Shaping a nanobody against the PH domain of AFAP1L1

An asparagine on a short loop between two strands was the most distinctive residue of this site, a polar side chain beside a run of hydrophobic ones. It belonged to our target, the PH domain of human actin filament-associated protein 1-like 1.

The target sequence: EVPCCGYLNVLVNQGWKERWCRLKCNTLYFHKDHMDLRTHVNAIALQGCEVAPGFGPRHPFAFRILRNRQEVAILEASCSEDMGRWLGLLLVEMG

The starting nanobody: EVQLVESGGGVVQPGGSLRLSCAASGFTISDFVMYWYRQAAGIERELIASISPDGTTKYVDSVKGRFTISRDNSENTMYLQMNSLRAEDTGLYYCARPLTALWFDEFTSNPEYSYWGQGTLVTVSS

Predicted starting complex, target first:
């Protein structure tokens, strides 16, 4: 079974931060690491969102979550396979 | 076509007040953490205040109690009310928006990935 969690790099104002990401109930949750699941540092409700690959040439495994054509999040997977896994998971969850 | 335009800077005596404005276009200002920065000559740009989508404000210690960040969502504009101004407040003041709406810890500070205005100059001198 394809896991609905894993580490992603998340672009925030301070730069890229690694977060344990978990997809559940049309919501993407962000945690400091896989061992601290009791609380999350933030979450994205995926209602009305789209996902798109790409951000820039230095980040070939990055993708974006959009709402109303504005970037909600920019995320980076570890490789092309991991990126494809996340894109597929997000599309199914949003669908 | 994200744009940020600062205004309201000028020359003021110590102890005086100014109100800076940051007019935003191309996005809804209340969807993002918004920031004020300042830069004095020969010094790195300093984050001085933030306002989060939920309305939470934060300030660097040197301006607490003197500066107030706010926004007017109907005008899509952020403000910085600066009271009890001091000579060390002299500098170029910028507003900034992160690239994305997702935020974790909004009061840490060397943004590589932001949209910036051109800045408005504040000079505090007698």
């Amino acid at each position: 079974e394809v896991p609905c969690c894993g580490y992603l790099n998340v672009l925030v104002n301070q730069g890229w931060k690694e977060r344990w990401c978990r997809l559940k109930c049309n919501t993407l949750y962000f945690h400091k690491d896989h061992m601290d699941l009791r609380t999350h540092v933030n979450a994205i409700a995926l209602q009305g969102c789209e996902v798109a690959p790409g951000f820039g040439p230095r980040h070939p495994f990055a993708f974006r979550i959009l709402r109303n054509r504005q970037e909600v999040a920019i995320l980076e997977a570890s490789c092309s396979e991991d990126m494809g896994r996340w894109l597929g998971l997000l599309l199914v969850e949003m669908g | 076509e994200v744009q940020l335009v600062e205004s309201g800077g000028g020359v003021v005596q110590p102890g005086g007040s100014l109100r800076l404005s940051c007019a935003a276009s191309g996005f809804t200002i209340s969807d993002f953490v918004m920031y004020w920065y300042r830069q004095a000559a020969g010094i790195e740009r300093e984050l001085i205040a933030s306002i989060s989508p939920d309305g939470t404000t934060k300030y660097v210690d040197s301006v607490k109690g003197r500066f107030t960040i706010s926004r007017d969502n109907s005008e899509n504009t952020m403000y910085l009310q600066m009271n009890s101004l001091r000579a060390e407040d002299t500098g170029l003041y910028y507003c900034a928006r992160p690239l994305t709406a997702l935020w974790f810890d909004e009061f840490t500070s060397n943004p590589e990935y932001s949209y910036w205005g051109q800045g408005t100059l504040v000079t505090v001198s007698s």

Every structure and every effect on binding here was a computer prediction, with nothing measured. Numbering runs sequentially along each chain, without an antibody scheme, and residues are the nanobody's unless marked as the target's.

At the outset, CDR3 made most of the contacts. T100, A101 and L102 ran along the target strand around V72, F104 covered a largely hydrophobic patch, and Y35, from CDR1, hydrogen-bonded to that asparagine, target N13. Each trial began from the best design so far, the baseline.

Trial 1 paired F27T with L102P, and predicted affinity decreased sharply. F27 had only grazed the target, but L102 had nestled against target F30 and I44 and bonded backbone to backbone with target V72. Proline lacks an amide hydrogen, so it may have disrupted that pairing.

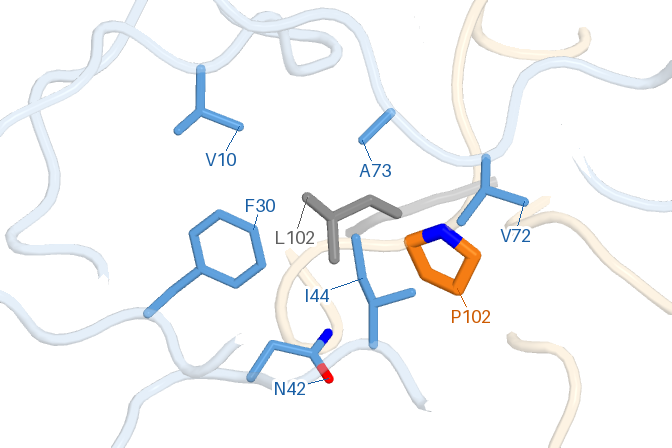
L102P overlaid on the baseline pose near target F30, I44 and V72, with the old side chain gray, the new one orange and target residues blue. Only one of the repeated predictions is pictured each time, with dashes for its possible hydrogen bonds; some don't hold up in repeat predictions, and the text doesn't count them.

Trial 2 combined G26L, F32E, T100Y and T108L. Predicted binding was greatly reduced. T100 had rested along target E71 to I74, where tyrosine may have been too bulky, and leucine could not supply T108's hydroxyl beside target Q14. No reliable pose emerged, so here, as after every large loss, the new contacts were unknown.

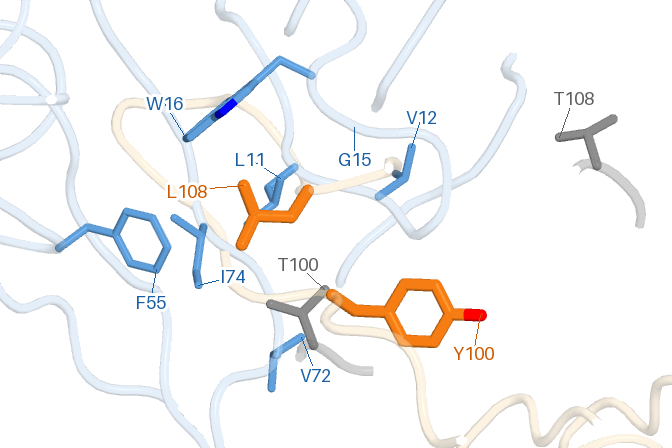
T100Y and T108L overlaid near target L11, F55, V72 and I74.

With Y35T, D105L and T108L, trial 3 decreased predicted affinity steeply. D105 had lacked a steady partner, while Y35 and T108 had hydrogen-bonded to target N13 and Q14, respectively. Weakening the polar hold on that loop was a plausible cause.

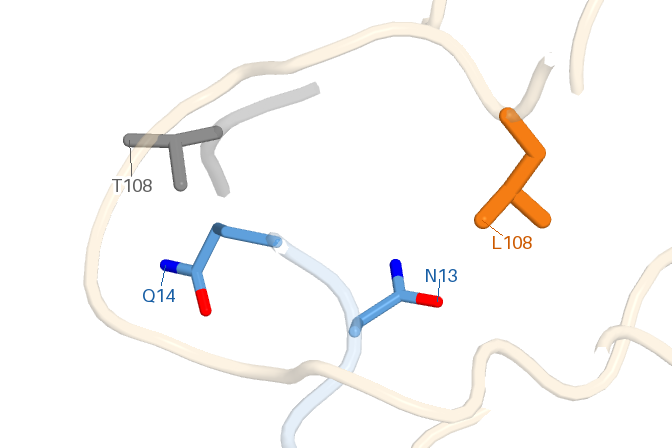
T108L overlaid beside target N13 and Q14.

Trial 4, P111L with Y113I, left predicted binding much reduced. P111 had only brushed target N13, whereas Y113 had lain against target L11 and G15. Glycine leaves backbone exposed, which may suit a flat ring better than a branched chain.

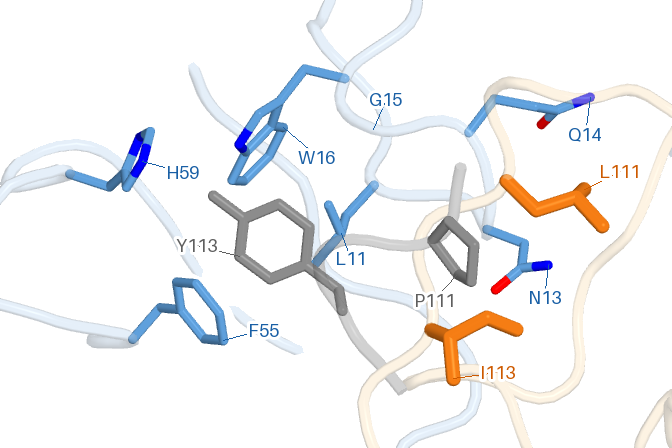
Y113I and P111L overlaid near target L11, N13 and G15.

Trial 5 introduced A101V and N110L, and predicted affinity fell a long way. N110 had scarcely reached target N13, but A101's backbone had paired with target E71 and V72. Valine perhaps crowded that close approach.

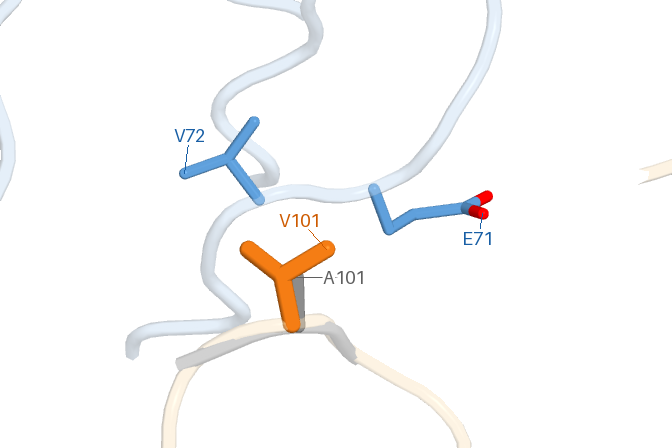
A101V beside target E71 and V72.

In trial 6, P111K, E112H and Y113M reduced predicted binding severely. They removed the ring lying against target L11 and G15 and made the stretch near target N13 more positive. Either could have mattered.

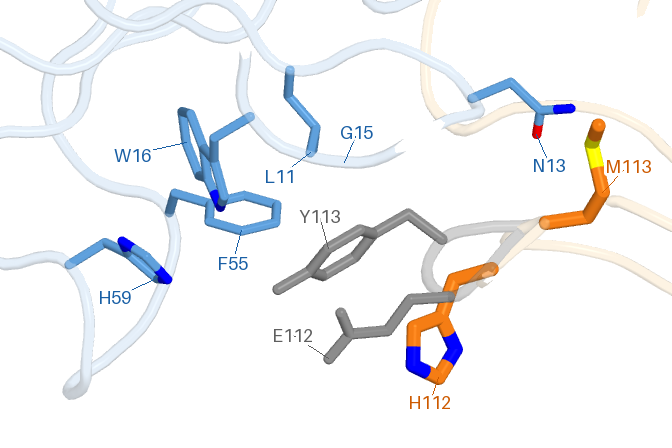
Y113M and E112H overlaid near target L11, N13 and G15.

Trial 7 brought F104Y, D105S, T108D and Y113R, with a large decrease in predicted affinity. F104 had sat among target V10, V12, R19, F30, V41 and N42. Burying a hydroxyl there may have been costly, as may placing charges where T108 and Y113 had touched the target.

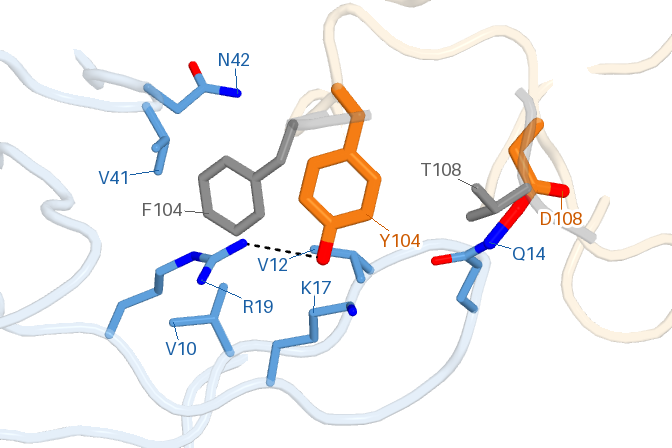
F104Y and T108D with target V10, V12, Q14 and R19.

After L102W, D105P, P111G and Y113F in trial 8, predicted binding was far weaker. Tryptophan may have outgrown leucine's space beside target I44 and A73, although moving a proline could also have reshaped CDR3.

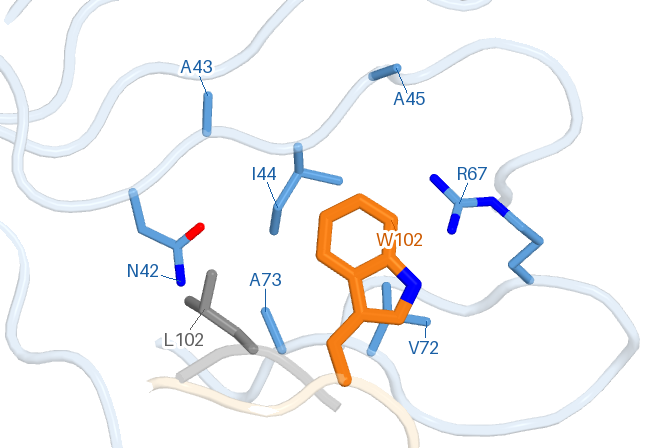
L102W near target N42, I44, V72 and A73.

Trial 9 tested L102F, F104Y, D105N and Y113M. Predicted affinity dropped heavily. L102 and F104 had shared target F30 and N42, so enlarging them together may have overfilled the patch, while Y113's ring was also gone.

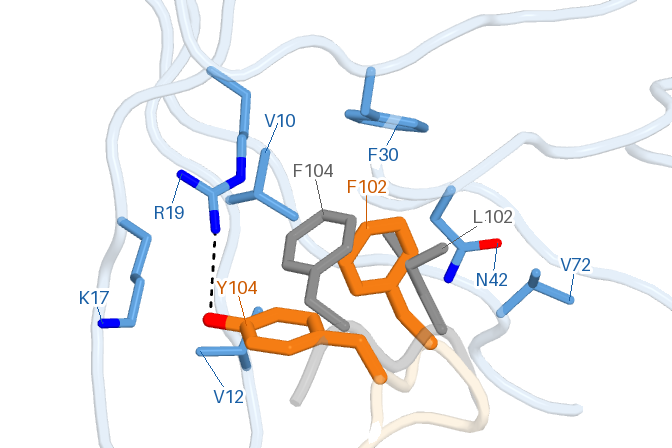
L102F and F104Y near target V10, F30 and N42.

Trial 10 made T100H, D105L, N110S and Y113F, and predicted binding was strongly reduced. Histidine perhaps fitted poorly where compact threonine had met the target strand, but its effect could not be separated from the others.

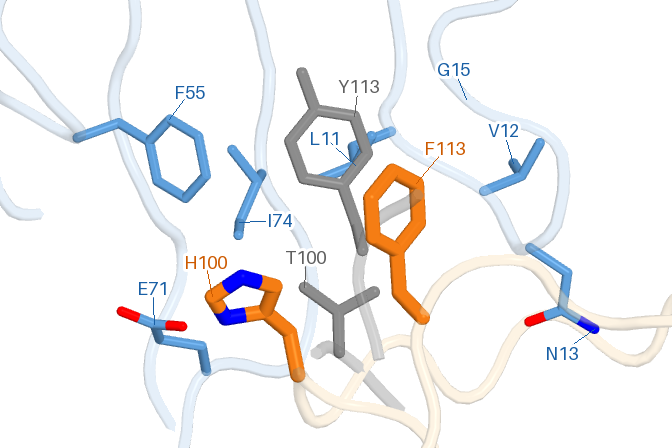
T100H and Y113F with target L11, G15, E71 and I74.

In trial 11, F32T, L102F and F104D decreased predicted affinity. D104 left the hydrophobic patch, as one might expect of a charged residue, and hydrogen-bonded to target N13 and Q14. F102 took over contact with target V10 and V12, but the backbone bonds to target V72 and N42 disappeared, and T32 found no steady partner. New contacts around target N13 apparently did not repay those losses.

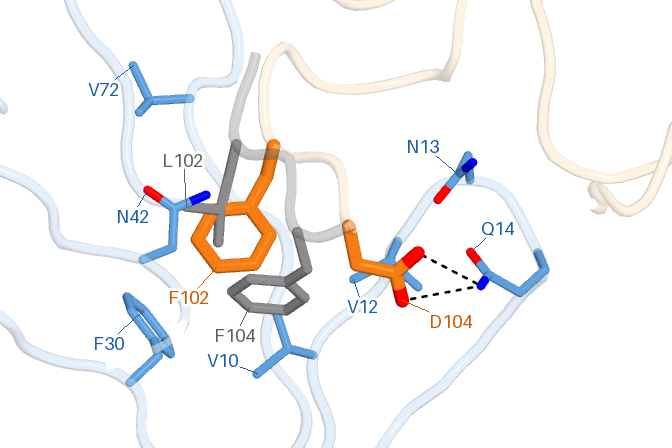
L102F and F104D with target V10, V12, N13 and Q14.

Trial 12 joined A101N, F104Q, N110H and Y113T, and predicted binding was reduced by a wide margin. Polar side chains replaced the rings that had covered target V12, F30 and L11, probably sacrificing hydrophobic burial.

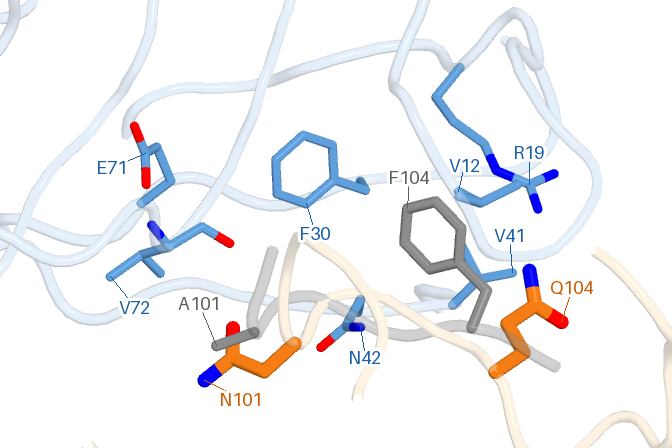
F104Q and A101N near target V12, F30, E71 and V72.

Trial 13 combined F32Y, W103Y and T108S. Predicted binding was improved, and this became the baseline. Y32 still only skimmed target Q70 and E71, and Y103 kept the backbone bond to target N42. S108 loosened its hold on target Q14, while N110 gained a backbone pairing with target N13. The smaller serine may have let the loop resettle, though no mutation was tested alone.

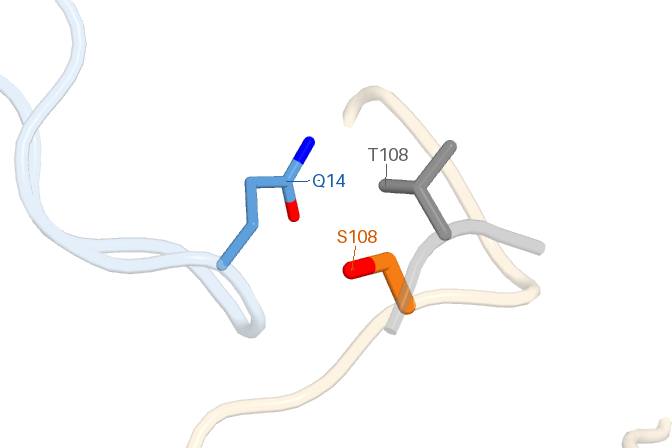
T108S beside target Q14.

Trial 14 added F27N and E106D, and predicted affinity increased, so both were carried forward. N27 remained at the fringe of target Q70, and D106 lost a faint contact with target N13. T28's backbone gained a hydrogen bond to target Q70 as R97 lost its own. These contacts did not explain the gain.

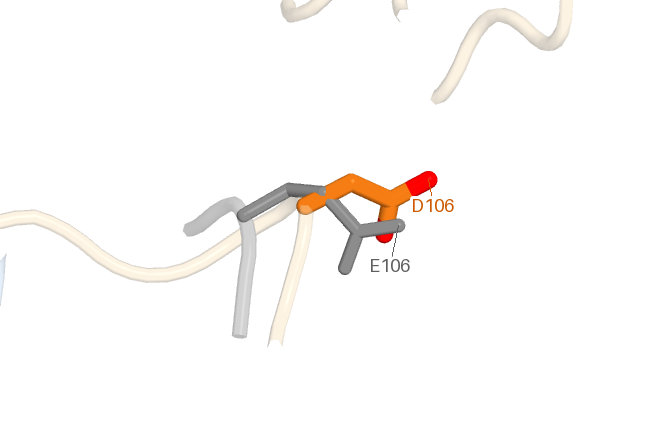
E106D, with no target residue close enough to draw.

With T28L, T100M, A101G and L102Y in trial 15, predicted affinity decreased drastically. The segment lying along target E71 to I74 was rewritten at once, and larger side chains around a flexible glycine may have undone its backbone pairing.

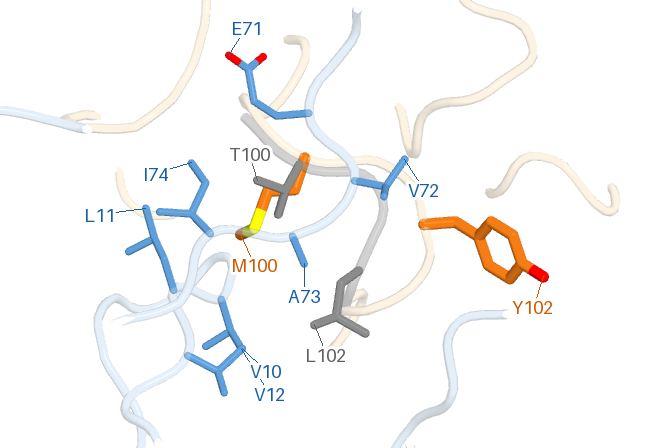
T100M and L102Y overlaid near target E71, V72, A73 and I74.

Trial 16, T28G with T100N, reduced predicted binding. N100 gained a hydrogen bond to the backbone of target L11 but lost contact with target I74, perhaps for want of threonine's methyl group. Positions 28 and 32 also lost hydrogen bonds they had made to target Q70 in the baseline, although N27 now leaned on it. Either mutation could have been responsible.

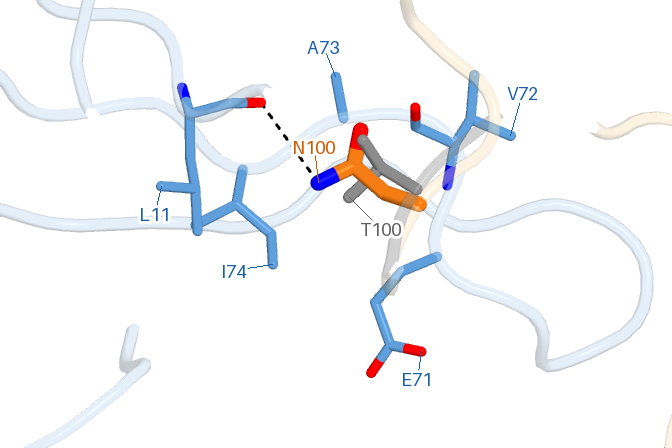
T100N with target L11, V72 and I74.

Trial 17 combined the reversions N27F and Y32F with L99I and P111G. Predicted affinity increased, giving a new baseline. Where L99 had touched target F55, I99 also reached target L11 and I74, suggesting that its branching fitted better. Position 32 gave up hydrogen bonds to target Q70 and E71, and the restored phenylalanines settled against that glutamine, which gained bonds from G26 and R97 while losing T28's. T100 bonded to the backbone of target L11, and G111 merely grazed target N13. The credit belonged to the set.

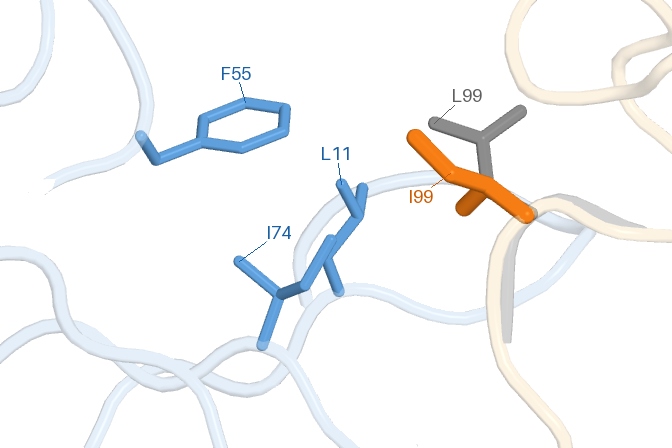
L99I among target L11, F55 and I74.

That design was the best overall, with predicted binding greatly improved over the start. It carried L99I, W103Y, E106D, T108S and P111G.

Its sequence: EVQLVESGGGVVQPGGSLRLSCAASGFTISDFVMYWYRQAAGIERELIASISPDGTTKYVDSVKGRFTISRDNSENTMYLQMNSLRAEDTGLYYCARPITALYFDDFSSNGEYSYWGQGTLVTVSS

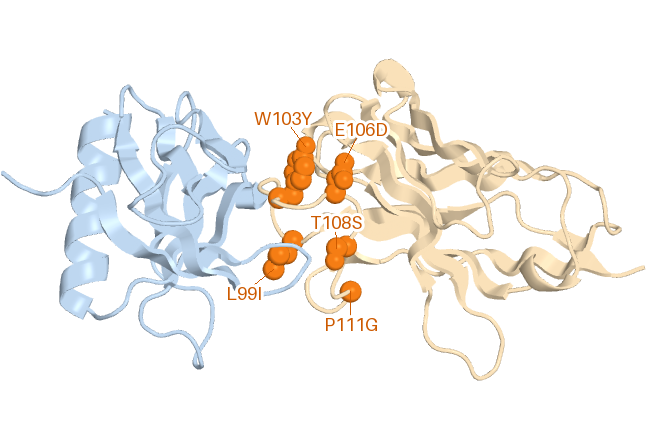
The whole final complex, with the target pale blue, the nanobody pale orange and side chains that differ from the start as orange spheres.

So what did this target want? The predictions favored a compact T100, A101 and L102 segment paired with the target strand at E71 and V72, flanked by hydrophobic side chains: I99 against target L11, F55 and I74, and F104 on the patch around target V12 and F30. They favored tyrosine at 113 over target L11 and G15, and polar partners, Y35, S108 and N110, for target N13 and Q14. Around target Q70, the best design placed phenylalanines at 27 and 32, with hydrogen bonds from G26 and R97.

They disfavored designs with larger residues at 100, replacements for alanine at 101, proline or aromatics at 102, added polarity at 104, or the loss of Y113. Because mutations always came in groups, each of those warnings remained an inference. The predicted gains came from keeping that core intact and adjusting its surroundings.